User: The target is a DUF3630 domain-containing protein from Colwelliaceae.

Target sequence: MTNVSKCQLTDDALVLINFNFNWHQDDIRDLATNVFSLLPEHRIIEHIVGADREYYRFKFLSEYLILHFESYSNSCWLEAEDQLENPALAIIATQLNNAIN

Starting nanobody, numbered sequentially: QVQLQESGGGLVQAGGSLRLSCAASGRTFRRYDMGWFRQAPGKEREFVATVRSPFGTLVYADFVKGRFTLSRDNAKNMVYLQMNSLKPEDTAVYYCGAARLRNGADYIGGYDYWGQGTQVTVSS

The two are predicted to dock like this:
Amino acid sequence: MTNVSKCQLTDDALVLINFNFNWHQDDIRDLATNVFSLLPEHRIIEHIVGADREYYRFKFLSEYLILHFESYSNSCWLEAEDQLENPALAIIATQLNNAIN
Amino acid sequence: QVQLQESGGGLVQAGGSLRLSCAASGRTFRRYDMGWFRQAPGKEREFVATVRSPFGTLVYADFVKGRFTLSRDNAKNMVYLQMNSLKPEDTAVYYCGAARLRNGADYIGGYDYWGQGTQVTVSS
């Protein structure tokens, strides 16, 4: 079972992720765990906690990516670290969408 | 690496308006939080406003809320600060800053790149 309720790869090369409830900052660890459980053979490199933002830098499919959480706006998104178009993004979006239901 | 250049400063009478611009270079402008800070003579640089990437979330310092409007144009790599109802206490050098992967909203230490500043002088 997943908390992810919607996942969309945008024209700006972001994977937007929505969850099925209104979350706040102390939920982020559990939400991130749920997202990463859907990405086989990922490797978390660092987790940075700010005042109302957190991010996880991770490796997946030989790419470096960043999973962001902004608690103030209830926003979660994923991007490539180099910020250029990256084929891992479409794969991630597909894997997350396949888990929705 | 991002390079920032402010413009649009000048002399204006109290009650007047100015529009500051910040031109950014770099391939990944749309991924940066972009903010304005100001520094009056003898004071520390203080937060004015930021627009967060990627959704355009706006954060304003309490003292400027309602008078200033921040916007960004990702296609032109531009950030704008529309300043209305200016007061003599708004006189300062205004700096554009860019932040990535940091909690950079109203925190000066979260900004990695800065412009050289543009002077705003509000006369009474």
């Amino acid at each position: 079972m997943t908390n992810v309720s919607k996942c969309q790869l945008t024209d700006d090369a972001l994977v937007l992720i929505n969850f099925n409830f209104n979350w706040h900052q102390d939920d982020i660890r559990d939400l991130a765990t749920n997202v990463f459980s859907l990405l086989p053979e990922h490797r978390i490199i660092e987790h940075i906690v700010g005042a109302d933002r957190e991010y996880y830098r991770f490796k997946f499919l030989s790419e470096y990516l960043i999973l962001h959480f902004e608690s103030y706006s209830n926003s979660c998104w994923l991007e490539a670290e180099d910020q250029l178009e990256n084929p891992a993004l479409a794969i991630i979006a597909t894997q997350l969408n396949n888990a929705i239901n | 690496q991002v390079q920032l250049q402010e413009s649009g400063g000048g002399l204006v009478q109290a009650g007047g308006s100015l529009r500051l611009s910040c031109a950014a270079s770099g391939r990944t402008f749309r991924r940066y939080d972009m903010g304005w800070f100001r520094q009056a003579p003898g004071k520390e640089r203080e937060f004015v406003a930021t627009v967060r990437s990627p959704f355009g979330t706006l954060v304003y310092a309490d003292f400027v809320k309602g008078r200033f409007t921040l916007s960004r144009d990702n296609a032109k790599n531009m950030v704008y600060l529309q300043m209305n109802s200016l007061k003599p206490e708004d006189t300062a050098v205004y700096y554009c800053g860019a932040a990535r992967l940091r909690n950079g909203a109203d925190y000066i230490g979260g900004y990695d790149y800065w412009g050289q500043g543009t002077q705003v002088t509000v006369s009474s």

Reply: All structures and binding effects here are computed predictions, not experimental measurements.

User: The first trial changes the binder's D to E at position 33, P to V at 54 and R to D at 100. Is that favourable for binding?

Reply: Strongly unfavourable, by prediction, and no reliable pose emerges. Originally, D33 pairs with target R53, P54 rests against target L14 and W77, and R100 pairs with target E79. Reversing that last charge could cause repulsion, but no change is isolated.

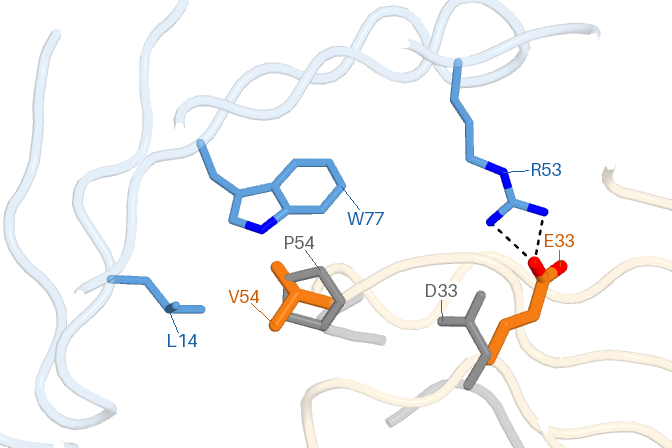
P to V at 54 and D to E at 33 near target L14, R53 and W77, with old side chains gray, new ones orange and target residues blue. The close-ups each come from a single predicted structure, whose polar contacts are dashed; the description keeps to bonds found in a majority of the models.

User: Following R to I at position 31 alone, how does binding compare with the running best, still the starting design?

Reply: It is predicted to be worse, with no dependable pose. In CDR1, R31 forms a salt bridge with target E79 and hydrogen bonds to the target's D12 and A13 backbone. Isoleucine's side chain can do neither.

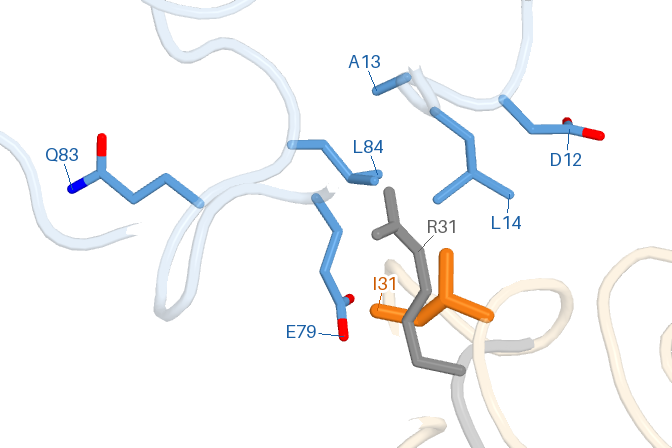
R to I at 31, with target D12, A13 and E79.

User: Does combining R to I at positions 31 and 52 with L to I at 101 gain or lose affinity?

Reply: It loses much predicted affinity, and its placement is uncertain. Besides R31, it removes R52, which pairs with target D52 and E70, and reshapes L101, which lies against target Y55 and I66.

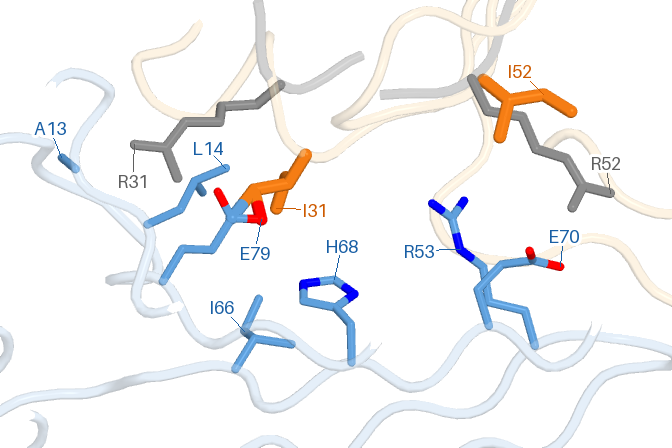
R to I at 31 and 52, with target R53, E70 and E79.

User: Is R to N at position 102 favourable?

Reply: Favourable in the prediction, so it becomes the running best. In CDR3, R102 has no stable contact, and asparagine only grazes target R53. The benefit may be indirect: neighbouring N103 gains backbone hydrogen bonds with target A51 and D52, though binder D33 loses its salt bridge.

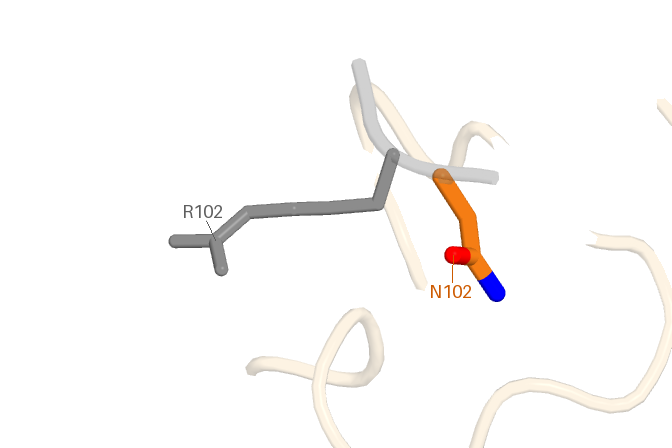
R to N at 102, with no target residue near enough to draw.

User: How does binding compare after T to N at position 28, S to A at 53 and N to M at 103?

Reply: It is predicted to be better, and all three carry forward. N28 adds a hydrogen bond to the target's D82 backbone, while A53 retains serine's backbone bond to target R53. The long, nonpolar M103 extends packing to target I48 and E54, although it keeps fewer backbone bonds. The credit cannot be divided among them.

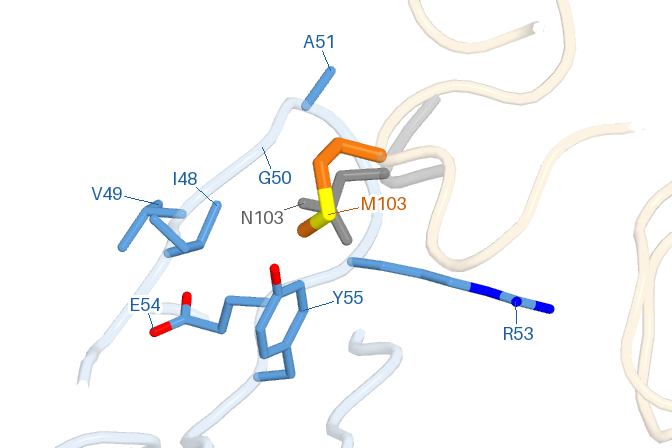
N to M at 103, with target I48, G50, E54 and Y55.

User: Does R to K at position 52 gain or lose affinity?

Reply: It loses predicted affinity. Lysine keeps the salt bridge to target D52 and adds one to E70, but no longer packs against target R53. Arginine's flat guanidinium group can stack even beside another arginine, so charge alone seems insufficient.

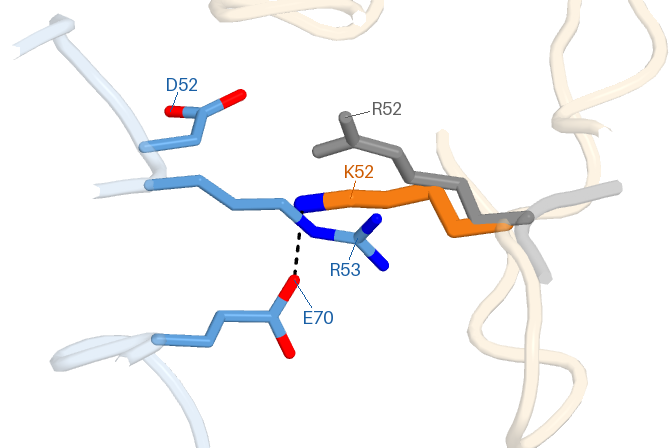
R to K at 52, with target D52, R53 and E70.

User: Are F to I at position 55, T to L at 57 and G to L at 104 favourable together?

Reply: They are predicted to be very unfavourable. I55 still meets target W77 but trades L16 for S75. L57 settles against target E70, and L104 only brushes target A51 and D52. Losing the aromatic ring may matter, though this trial cannot separate the causes.

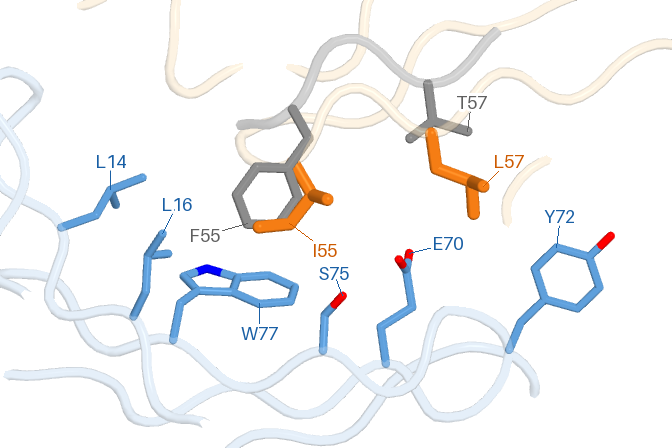
F to I at 55 and T to L at 57, with target L16, E70 and W77.

User: How does binding compare following R to H at position 52?

Reply: Modelled binding is far worse. Histidine, shorter and mostly uncharged, preserves the packing on target R53 but loses the salt bridge to target D52. Taken with lysine, this suggests the position needs both charge and packing.

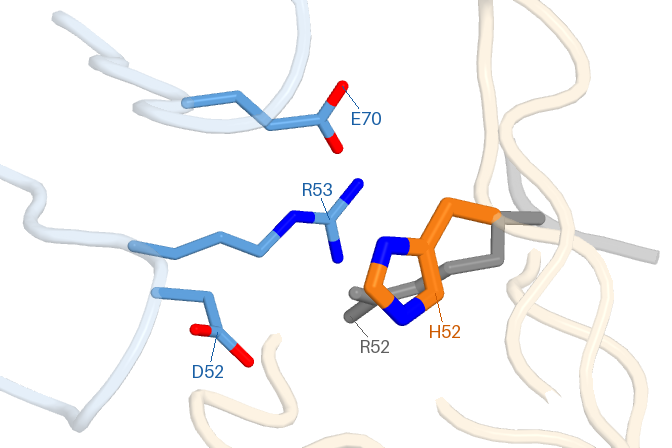
R to H at 52, with target D52, R53 and E70.

User: Is affinity gained or lost with N to G at position 28, R to N at 52 and A to G at 53?

Reply: A great deal is lost in the prediction, and the pose moves. G28 drops the bond to target D82, N52 swaps a salt bridge for a hydrogen bond to target E70, and G53 has no lasting contact. Binder R31 also loses its bonds to the target backbone.

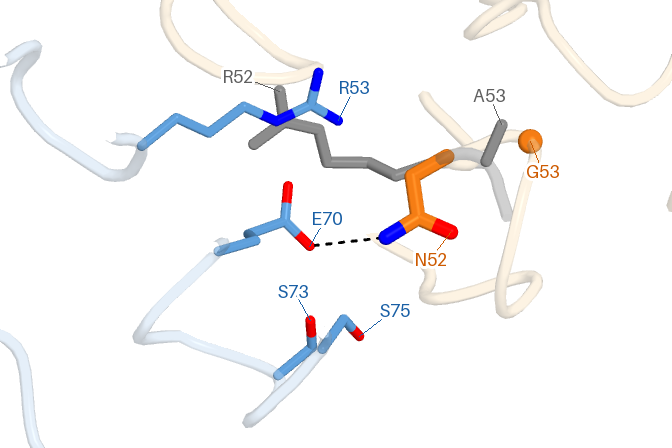
R to N at 52 and A to G at 53, with target R53 and E70, the old binder overlaid on the new pose.

User: Is R to L at position 31 favourable?

Reply: It is computed to be unfavourable. Leucine keeps contact with target L84 but gives up the target's E79 salt bridge, backbone hydrogen bonds and L14 packing. As with isoleucine, a hydrocarbon seems a poor substitute for arginine's charged tip.

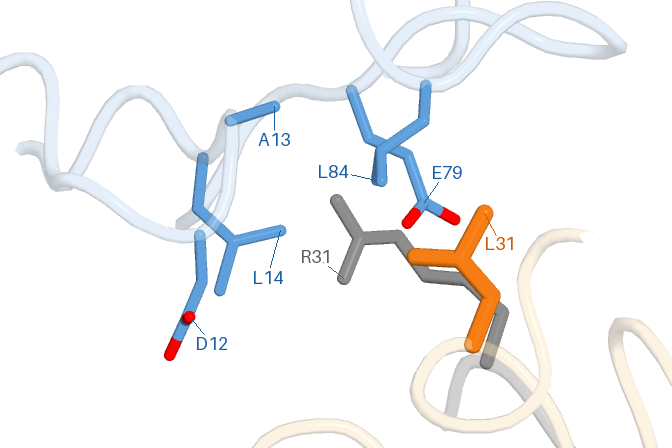
R to L at 31, with target D12, A13, E79 and L84.

User: How does binding compare after A to N at position 105?

Reply: It is expected to be worse. Alanine skims target D52, and asparagine skims A51 instead. Binder M103 loses its backbone bond to target D52, so the larger side chain may disturb how CDR3 sits.

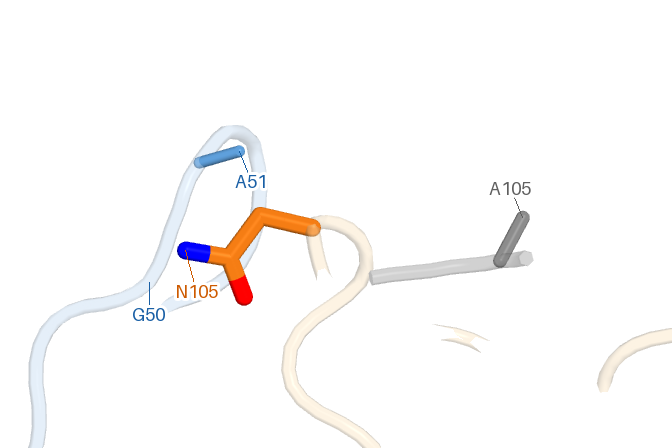
A to N at 105, with target G50 and A51, the old binder overlaid on the new pose.

User: Does R to K at position 30 gain or lose affinity?

Reply: Neither; predicted affinity is about the same, and the running best keeps arginine. Lysine maintains the salt bridge to target D12 and adds packing on target L84. Here, either positive side chain appears adequate.

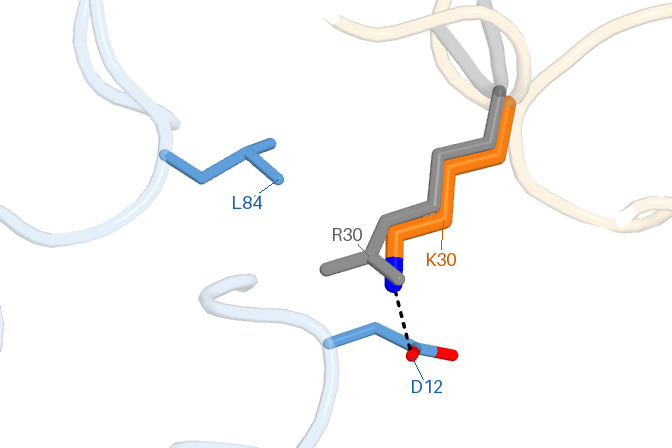
R to K at 30, with target D12 and L84.

User: Is R to S at position 52 favourable?

Reply: The prediction is unfavourable. Little serine loses the salt bridge to target D52 and scarcely reaches target R53. Binder A53 and M103 also lose contacts with that arginine, although binder D33 pairs with it again.

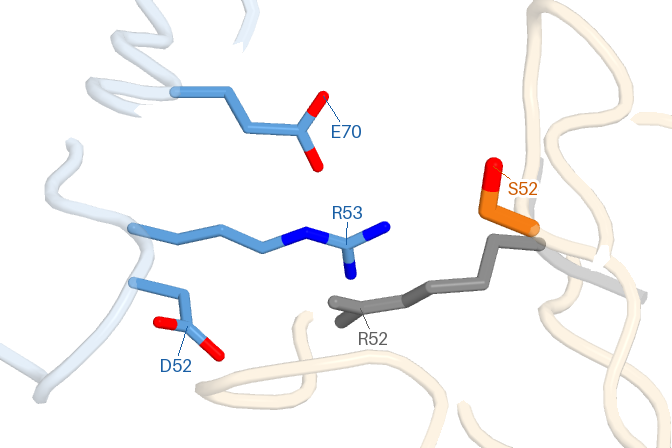
R to S at 52, with target D52, R53 and E70.

User: Following P to L at position 54, how does binding compare?

Reply: It is predicted to be far worse. Both residues sit against target L14 and W77, so their own contacts don't explain it. Proline's rigid ring may hold CDR2 in shape; without it, binder N28 and M103 lose hydrogen bonds elsewhere.

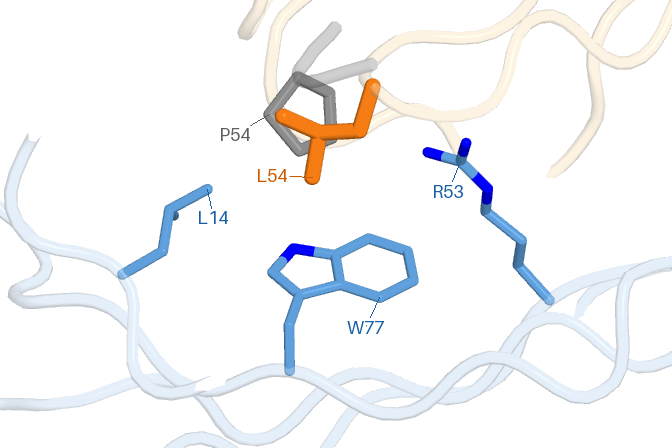
P to L at 54, with target L14 and W77.

User: Does D to S at position 33 gain or lose affinity?

Reply: It gains predicted affinity and becomes the running best. D33 by now hardly meets target R53, and serine makes no persistent contact. Yet binder R27, R30 and R52 gain salt bridges to target D82, E85 and E70, respectively. Shedding a negative charge plausibly suits this acidic surface.

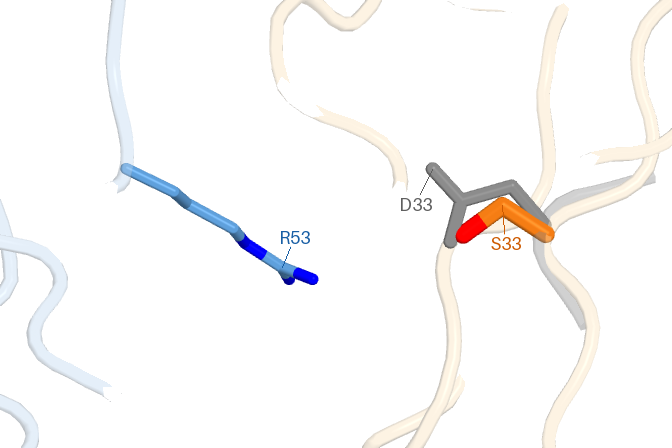
D to S at 33, with target R53.

User: With S33 in place, is P to L at position 54 favourable?

Reply: Again it is predicted to be strongly unfavourable, now without a trustworthy pose. The proline against target L14 and W77 appears important in both backgrounds.

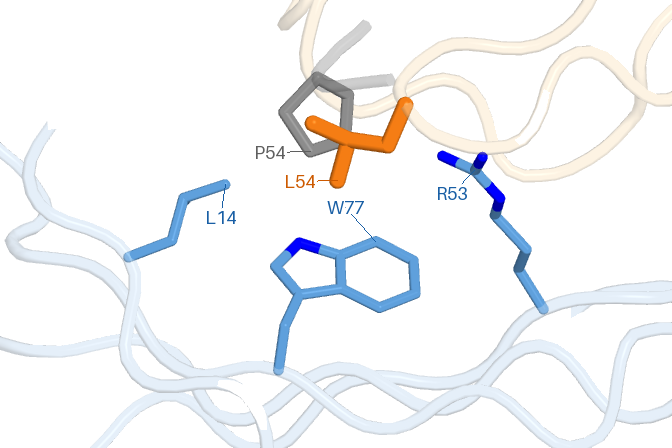
P to L at 54, with target L14, R53 and W77.

User: How does binding compare after A to D at position 53?

Reply: Predicted binding is far worse, and no pose is convincing. Binder A53 bonds to target R53 through its backbone. Aspartate might seem a natural partner for that arginine, but it may crowd the contact or be repelled by nearby target acids.

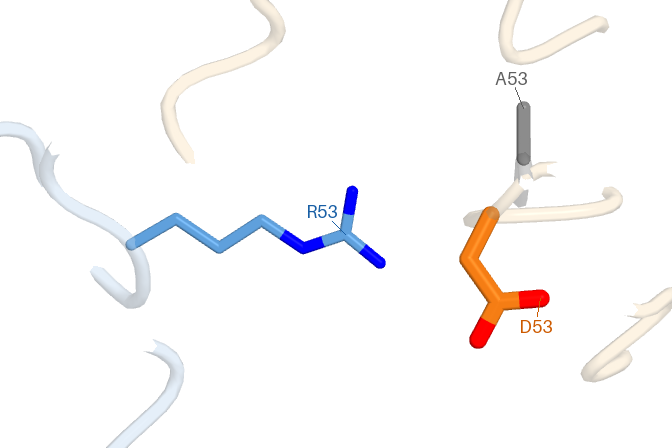
A to D at 53, with target R53, the variant overlaid on the earlier pose.

User: Does R to V at position 52 gain or lose affinity?

Reply: It loses affinity in the model. Short, nonpolar valine forfeits the salt bridges to target D52 and E70 and only grazes target R53, again suggesting a need for arginine's reach and charge.

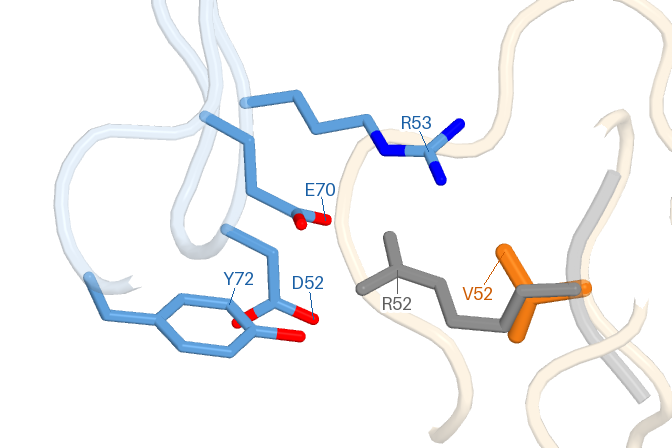
R to V at 52, with target D52, R53 and E70.

User: Is F to Y at position 55 favourable?

Reply: It is predicted to be highly unfavourable. Tyrosine keeps the packing on target L16 and W77 and adds S75, but binder R27 and R30 lose their salt bridges to target D82 and E85. The hydroxyl may fit this largely nonpolar patch poorly and nudge the binder.

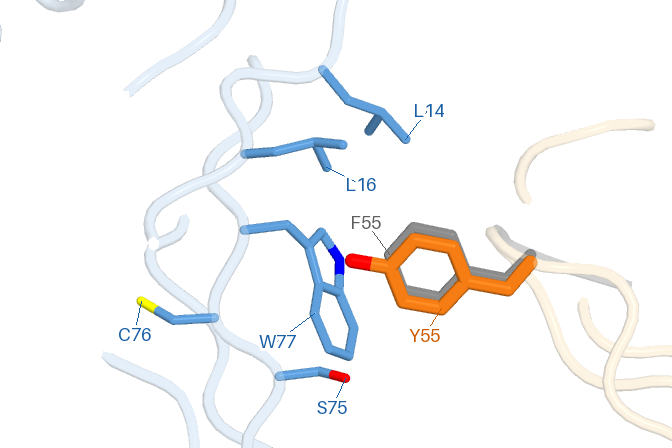
F to Y at 55, with target L16, S75 and W77.

User: Which design is best overall, and what does this target want?

Reply: The best carries T to N at position 28, D to S at 33, S to A at 53, R to N at 102 and N to M at 103. Its interface is confidently modelled, and it is predicted to bind far better than the start.

Final sequence: QVQLQESGGGLVQAGGSLRLSCAASGRNFRRYSMGWFRQAPGKEREFVATVRAPFGTLVYADFVKGRFTLSRDNAKNMVYLQMNSLKPEDTAVYYCGAARLNMGADYIGGYDYWGQGTQVTVSS

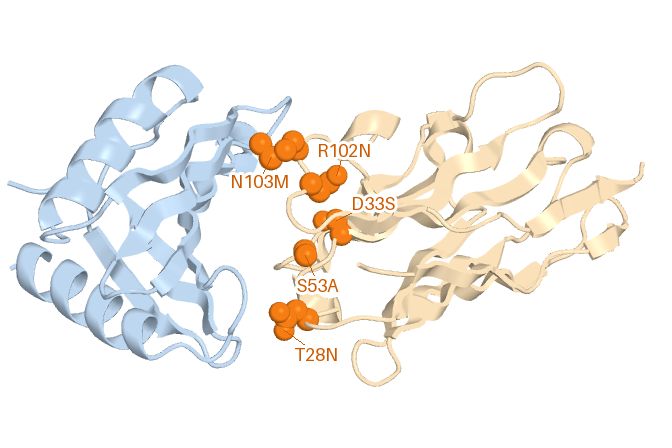
The final complex, target pale blue and binder pale orange, with changed side chains as orange spheres.

The predictions favour positive side chains facing the target's acids. Binder R31 reaches target D12 and E79, while binder R52 pairs with target D52 and E70 and packs on target R53. Position 30 accepts arginine or lysine. Binder R27 and R100 add salt bridges, though neither is tested alone.

They also favour keeping binder P54 and F55 on the target's L14, L16 and W77 patch, with a small, uncharged residue at 53. In CDR3, L101 and M103 supply nonpolar packing around target Y55, and the loop's backbone bonds to target A51 and D52. Serine at 33 and asparagine at 102 appear to help indirectly.

The changes to avoid, by these predictions, are replacing arginine at 31 or 52, and introducing aspartate at 53, leucine at 54, tyrosine at 55 or asparagine at 105.